# Designing a nanobody against a Clostridium DUF2004 protein

The target was a DUF2004 domain-containing protein from Clostridium, possibly just one domain of it.

Target sequence: MNKSGIIKFLNENELSDIQEIEYKEGLVLRFFYDFDDVELDGAKAYSNEESDYEEESAEWYSEFFLPYLNDTAIDNVTDIVDELNEEFGVETQFISYDIDSSNYSYNEFVAVFFEGDKKIDIDDVMDELGL

Starting nanobody, numbered sequentially along the chain: DVQLVESGGGLVNPGGSLRLSCAASGRTLSDYVVGWFRQAPGKEREFVVAIENRIILIDAVSLEGRFTISRDNAKNTVYLQINSLRPEDTAVYYCASGPSQPFGRNTDEESFDYWGQGTLVTVSS

Structure prediction before any mutation:
């Protein structure tokens, strides 16, 4: 498995602050998706259009704004990972963390990369690492 | 008192390899953040790589995979393996240690409270 190539690919696709987490098998990486102003403005516009709540109320954040951003990040990371898997001949599973309403400029991810006969489950990885 | 002592620096040809060592006394490095920094002539000191527990923090310098951090807990020693050396890697390399705390997204020099004296790596041109 080409670890340095995978890490470089993620960084070239604007995933940031990449960290390796030591694990017994596969490659486990923690990384961040940073939202740009267009994405943040889009989430705000969506939330104001679809919500009856007041802008920036607790319900506006928790039911519309933050889920929209989380979905945006997941969609983009999925596309990046699909391309990575094809280029490097690996499989990937990942999770995203809930976005913090006090700091919503990014979304945090943990992913495991492995070669196809290993059958590594990200939930097992997270449980064994205590994450 | 905590002491960090780097060793393994020297003169090396381009494309060569070196392993730097950081031996510690007064602190069990496996319980702390340990990082490598470097300072080239006329430049600001820059982060290379760090380790805390099982987490390895990577940045622009270490992104290409030429720099590998490892540890030998029995010897209370952390290593920096530098491969495919280039003239641009010429610098004084410093080992540093800081309190164990969750890594944020970045590792700042202010997070490290003990520093070694540095070891000079010179890559001939």
């Amino acid at each position: 498995m080409n670890k340095s190539g995978i890490i470089k690919f993620l960084n070239e696709n604007e995933l940031s602050d990449i960290q390796e987490i030591e694990y017994k098998e596969g490659l486990v990486l923690r990384f961040f998706y940073d939202f740009d102003d267009v994405e943040l403005d889009g989430a705000k516009a969506y939330s104001n259009e679809e919500s009856d709540y007041e802008e920036e109320s607790a319900e506006w954040y928790s039911e519309f704004f933050l889920p929209y951003l989380n979905d945006t990040a997941i969609d983009n990371v999925t596309d990046i990972v699909d391309e990575l898997n094809e280029e490097f001949g690996v499989e990937t599973q990942f999770i995203s963390y809930d976005i913090d309403s006090s700091n919503y400029s990014y979304n945090e991810f943990v992913a495991v990369f492995f070669e196809g006969d290993k059958k590594i489950d990200i939930d097992d990885v997270m449980d064994e690492l205590g994450l | 008192d905590v002491q960090l002592v780097e060793s393994g620096g020297g003169l090396v040809n381009p494309g060569g390899s070196l392993r730097l060592s950081c031996a510690a006394s007064g602190r069990t490095l496996s319980d702390y953040v340990v990082g490598w920094f470097r300072q080239a002539p006329g430049k600001e000191r820059e982060f290379v790589v760090a380790i805390e527990n099982r987490i390895i923090l990577i940045d622009a310098v270490s992104l290409e995979g030429r720099f590998t951090i490892s540890r030998d807990n029995a010897k209370n020693t952390v290593y920096l393996q530098i491969n495919s050396l280039r003239p641009e890697d010429t610098a004084v390399y410093y080992c540093a240690s800081g309190p164990s705390q969750p890594f944020g997204r970045n590792t700042d020099e202010e997070s490290f409270d003990y520093w070694g004296q540095g070891t000079l790596v010179t890559v001939s041109s």

All structures and binding outcomes here were computed predictions, and none came from a lab measurement.

## CDR3 beside the target's Q19

The first candidate made the change G104A in the binder's CDR3, where the glycine backbone hydrogen-bonded to the target's Q19. The resulting binder was predicted to be far tighter than the starting one, and it became the working design.

Alanine kept the same bond, so the contacts alone did not explain the gain. Glycine is unusually flexible, and adding a methyl group may have helped hold the loop in its binding shape.

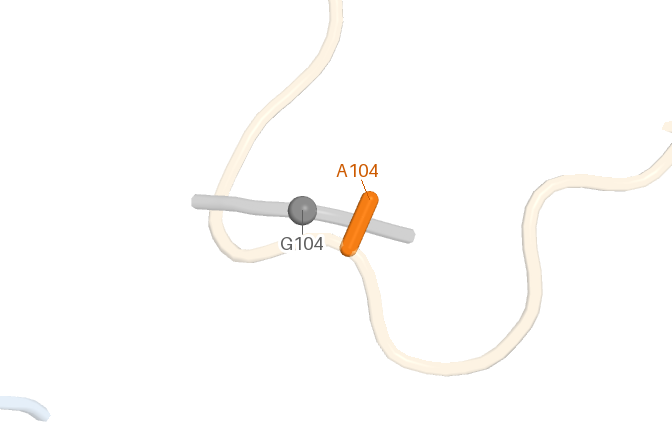
G104A, with no target residue near enough to draw; close-ups show old side chains in gray, new ones in orange and target residues in blue. The close-ups each come from a single predicted structure, whose polar contacts are dashed; the description keeps to bonds found in a majority of the models.

## CDR2 along the target's strand

L57Y replaced a binder leucine that rested against the target's Q19. The model favoured this interaction, and the change was carried forward.

Tyrosine lay against Q19 too, and its flat ring probably gave the glutamine a broader surface to rest on. Next door, the binder's I58 picked up contact with the target's I7 and a backbone hydrogen bond to I18.

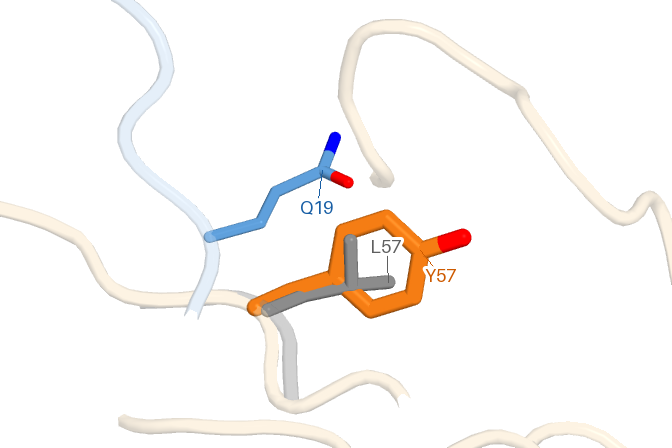
L57Y beside the target's Q19.

The next candidate combined E52D, N53G and R54I. The binder's E52 had no lasting contact, and N53 only grazed the target's E22. R54 lay against the target's E22 and L129 and hydrogen-bonded to the E22 backbone, both main chain to main chain and through its side chain. The predicted grip was tighter than before, and all three changes joined the working design.

D52 and G53 remained peripheral. I54 kept the main-chain bond and settled against the target's I21 and L129, while the binder's I55 also reached I21 and I58 lost its recent contacts. Isoleucine plausibly suited that greasy patch, but the credit could not be divided among the changes.

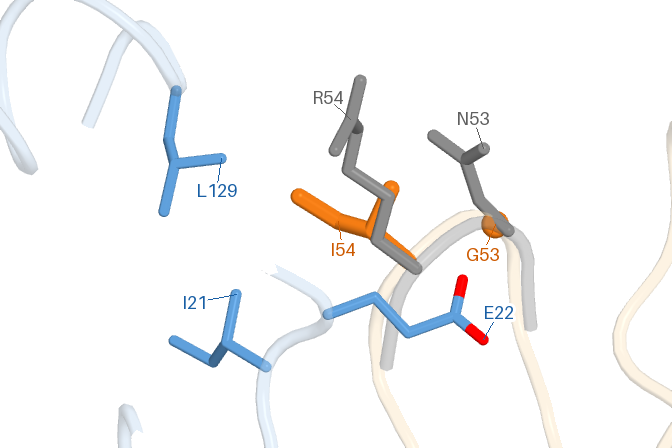
R54I and N53G with the target's I21, E22 and L129.

## CDR3 at the target's D17 and D34

R105Y replaced a binder arginine that formed salt bridges with the target's D17 and D34, hydrogen-bonded to S16, leaned on D17 and F32, and bonded to Q19 through its backbone. This binder was predicted to be far looser than the working design, which stayed as it was.

Tyrosine found no stable partner and the pose shifted, costing contacts at the binder's I55, L63 and F103, though I56 gained one. A neutral ring cannot pair with two carboxylates, so the lost charge was a likely cause.

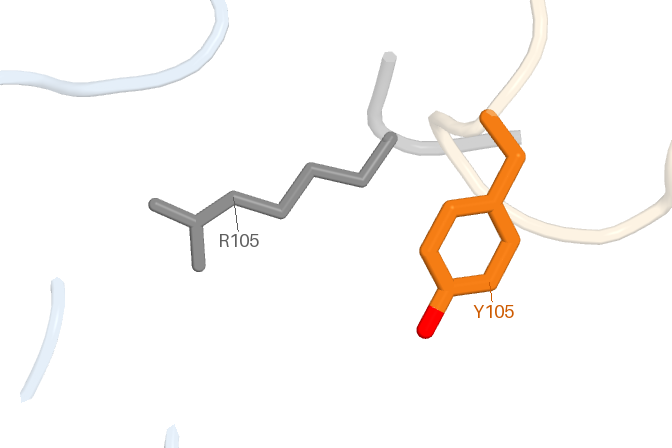
R105Y, with the earlier binder overlaid on the new pose and no target residue near enough to draw.

## Around the target's Q19 and R30

Y57F removed the hydroxyl from the binder's ring against the target's Q19. The modelled interaction was essentially unaffected, and tyrosine stayed.

Phenylalanine made the same contact, and the binder's P102 gained a backbone hydrogen bond to the target's R30. The ring appeared to matter more than its hydroxyl.

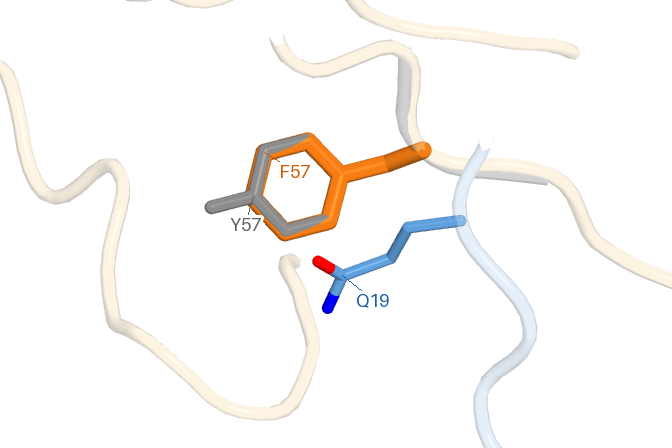
Y57F beside the target's Q19.

A104E changed a binder alanine whose backbone by then bonded to both Q19 and R30 of the target. The computed grip was no tighter or looser than before, so alanine remained.

Glutamate preserved both bonds without adding a salt bridge, and the binder's I54 gained contact with the target's E22. Since alanine and glutamate both served, the advantage over glycine probably lay in restraining the backbone.

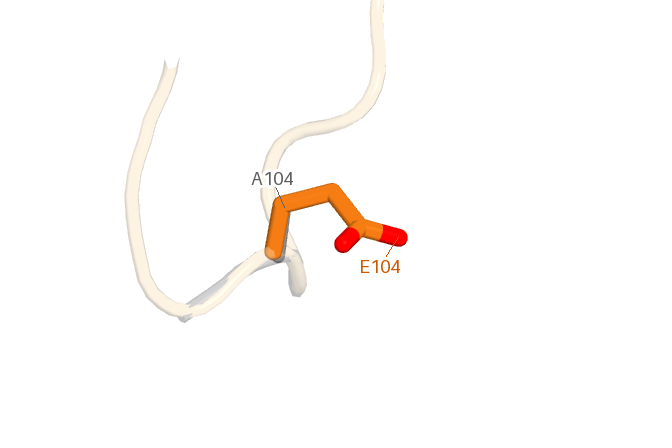
A104E, with no target residue near enough to draw.

Y57N, I58M and P102L came together. The binder's Y57 rested on the target's Q19, I58 only brushed I7, I18 and E20, and P102 skimmed R30. Binding was predicted to be much looser than in the working design, and the set was dropped.

On paper there were gains: N57 hydrogen-bonded to Q19, M58 lay against I7, and the L102 backbone bonded to R30, although the binder's I55 lost the target's I21. Losing the ring was one suspect, but this candidate could not separate the changes.

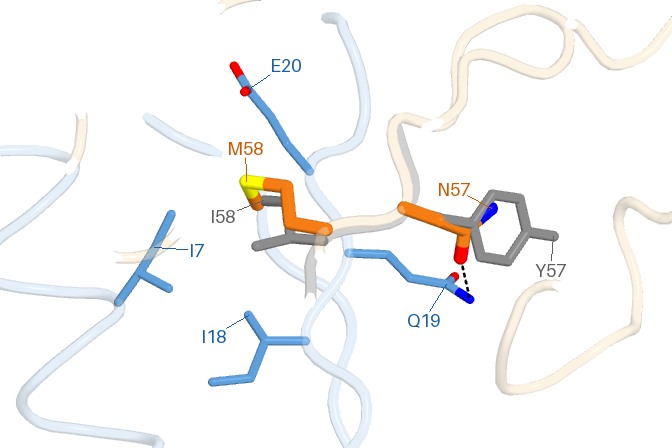
I58M and Y57N with the target's I7, I18, Q19 and E20.

Y57N was then tried alone, again replacing the binder's ring against the target's Q19. The model strongly disfavoured the interaction, and the change was rejected.

Asparagine still touched Q19 and added a hydrogen bond to it, yet this change by itself was enough for a large predicted loss. A bond that water could equally supply was probably poor payment for a broad aromatic surface.

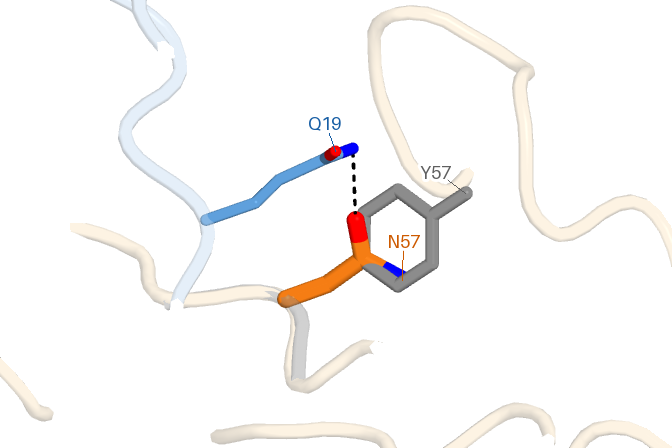
Y57N beside the target's Q19.

## The target's I21, L129 and neighbouring sites

Another candidate carried I54R, Y57L and N106S. The binder's I54 sat against the target's I21 and L129 with a backbone bond to E22, Y57 covered Q19, and N106 lightly brushed D17 and Q19. The predicted grip was looser than before, and none of the changes was kept.

R54 retained the backbone bond and L129 but lost I21, L57 still met Q19, and S106 stayed marginal. The backbone bond to the target's R30 was lost at the binder's A104 and gained at P102. Reduced packing at 54 and 57 would fit the earlier results, though neither was isolated here.

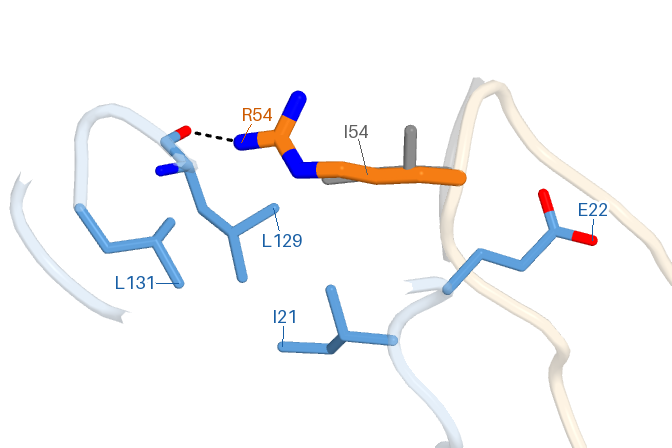
I54R with the target's I21, E22, L129 and L131.

I54V, Y57F and N106Q varied the same binder positions: the isoleucine on the target's I21 and L129, the tyrosine on Q19, and the asparagine skirting D17 and Q19. This binder was predicted to be on par with the working design, which was retained.

V54 touched I21 and E22, giving up L129 but keeping the backbone bond. F57 lay on Q19, and Q106 remained on the fringe. The binder's I56 also reached the target's E22, and P102 bonded to R30. Keeping a hydrophobe at 54 and a ring at 57 probably preserved what mattered.

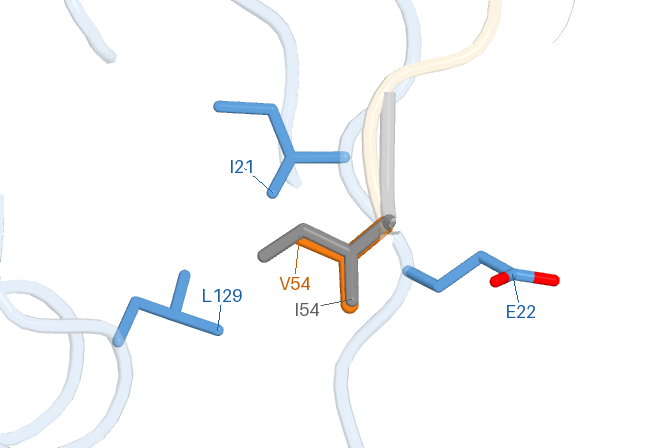
I54V with the target's I21, E22 and L129.

## The CDR3 backbone at the target's R30

F103L replaced a binder phenylalanine whose backbone hydrogen-bonded to the target's R30. The computed interaction was about unchanged, and phenylalanine stayed.

Leucine made only glancing contact with R30, but the binder's P102 took up a backbone bond to it. The target's arginine seemed able to use neighbouring backbone groups interchangeably.

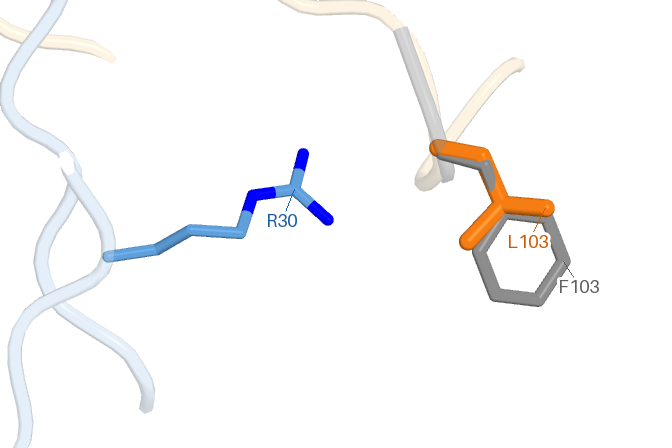
F103L near the target's R30.

## The hydrophobic patch at the target's L129

I54F enlarged the binder side chain that rested on the target's I21 and L129, at the position with a backbone bond to E22. The predicted grip was neither tighter nor looser, so the change was not adopted.

Phenylalanine kept those contacts and extended to the target's L131, while the binder's I56 met E22. The patch apparently had room for a bigger group without rewarding it.

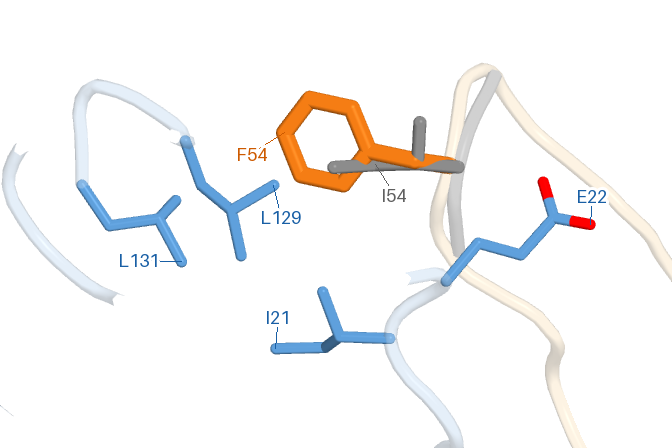
I54F with the target's I21, E22, L129 and L131.

## The acidic site around the target's D34

R105Q put a neutral amide in place of the binder arginine that bridged the target's D17 and D34 and contacted S16, Q19 and F32. The binder was expected to be far looser than the working design, and arginine stayed.

The model could not place this candidate on the target with confidence, so there were no new contacts to interpret. Glutamine can donate hydrogen bonds, but it lacks the charge and reach that this site seemed to need.

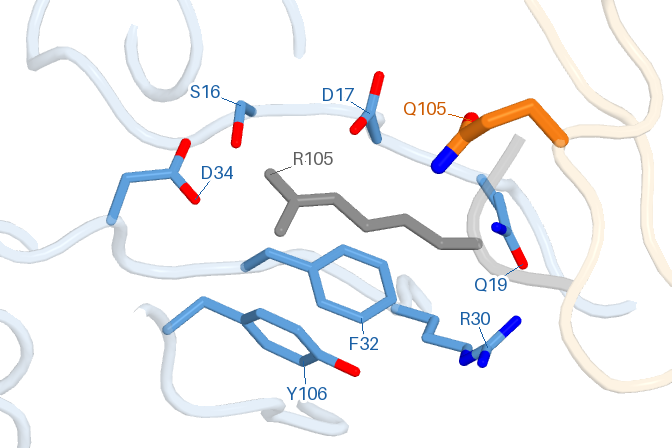
R105Q overlaid on the earlier design's pose, with target residues including S16, D17, F32 and D34.

I51V, I54E and R105L were tested as a set. The binder's I51 just grazed the target's E22, I54 sat on I21 and L129, and R105 paired with D17 and D34. The interaction was heavily disfavoured in the prediction, and the set was discarded.

No reliable pose emerged. Losing R105 may have been enough, given its other replacements, though glutamate at 54 would also have brought negative charge to a greasy patch beside the target's E22. The individual effects remained unknown.

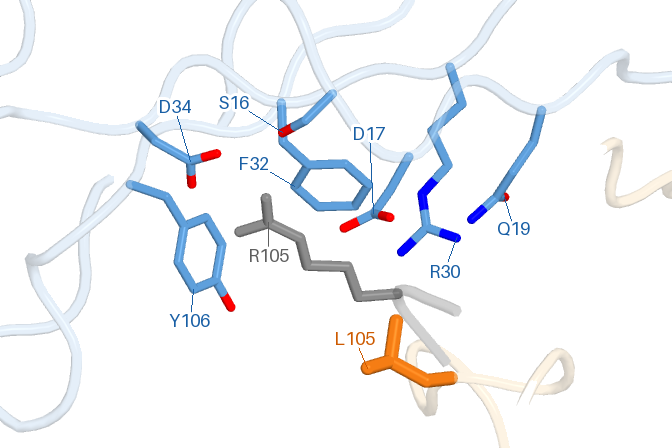
R105L overlaid on the earlier design's pose, with target residues including S16, D17, F32 and D34.

## CDR2 over the target's Q19 and I21

Y57R exchanged the binder's ring on the target's Q19 for a long, positive side chain. The modelled grip was looser than before, and tyrosine was kept.

Arginine still lay against Q19 but came close to the target's R30, and the binder's A104 lost its backbone bond to Q19. Repulsion between the arginines probably added to the cost of losing the ring.

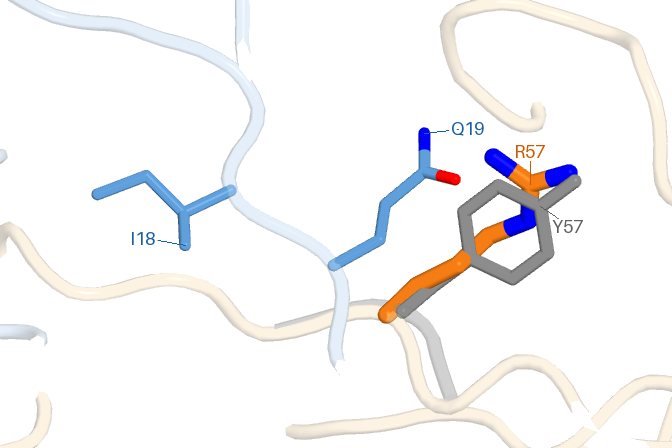
Y57R with the target's I18 and Q19.

I54V alone trimmed the binder's isoleucine against the target's I21 and L129. Predicted binding was on par with the working design, so isoleucine remained.

Valine traded L129 for contact with E22, keeping I21 and the backbone bond. The binder's I56 touched the target's E22, R71 formed a salt bridge with it, and P102 bonded to R30, all without net benefit. Valine, isoleucine and phenylalanine all reached I21, suggesting that covering it mattered more than size.

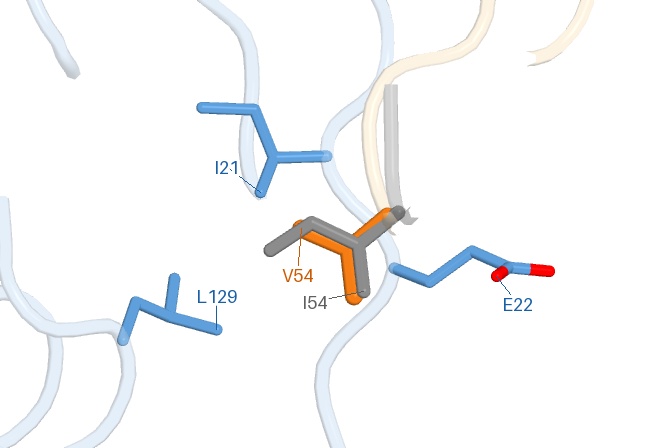
I54V with the target's I21, E22 and L129.

## What this target wants

The best design carried G104A, L57Y, E52D, N53G and R54I. It had a confidently modelled interface and was predicted to bind far more tightly than the start.

Final sequence: DVQLVESGGGLVNPGGSLRLSCAASGRTLSDYVVGWFRQAPGKEREFVVAIDGIIIYIDAVSLEGRFTISRDNAKNTVYLQINSLRPEDTAVYYCASGPSQPFARNTDEESFDYWGQGTLVTVSS

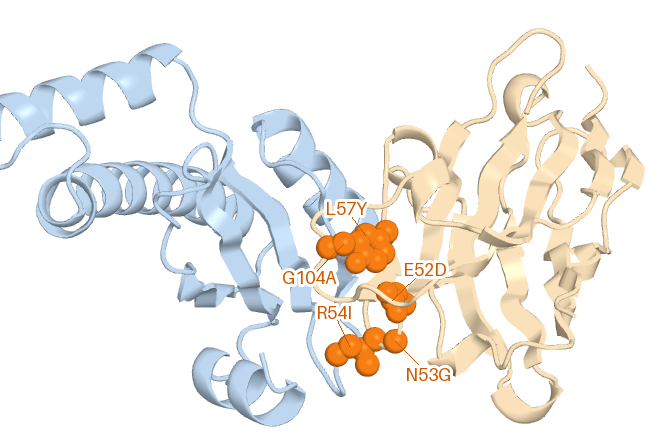
The final complex, with the target in pale blue, the binder in pale orange and side chains that differ from the start as orange spheres.

The predictions favoured arginine at binder position 105, pairing with the target's D17 and D34; every candidate without it suffered a large predicted loss. At 104 they preferred alanine or glutamate to glycine, with the backbone bonding to the target's Q19 and R30. Position 103 accepted phenylalanine or leucine.

In CDR2, they favoured an aromatic ring at 57 against the target's Q19, either tyrosine or phenylalanine. Leucine did less well there, and arginine and especially asparagine were residues to avoid. Position 54 accepted hydrophobes of several sizes against the target's I21, while charged residues there appeared only in lower-ranked designs and were never tested alone.

Beneath those side chains, the backbones of the binder's I54 and I56 paired with the target's strand at E22 and E20. The binder's I55 lay on the target's Q19 and I21, and framework L63 touched N11, though 55, 56 and 63 were never varied. Overall, the predictions favoured a binder that lay along this strand, covered it with hydrophobic and aromatic side chains, and anchored an arginine between the two aspartates.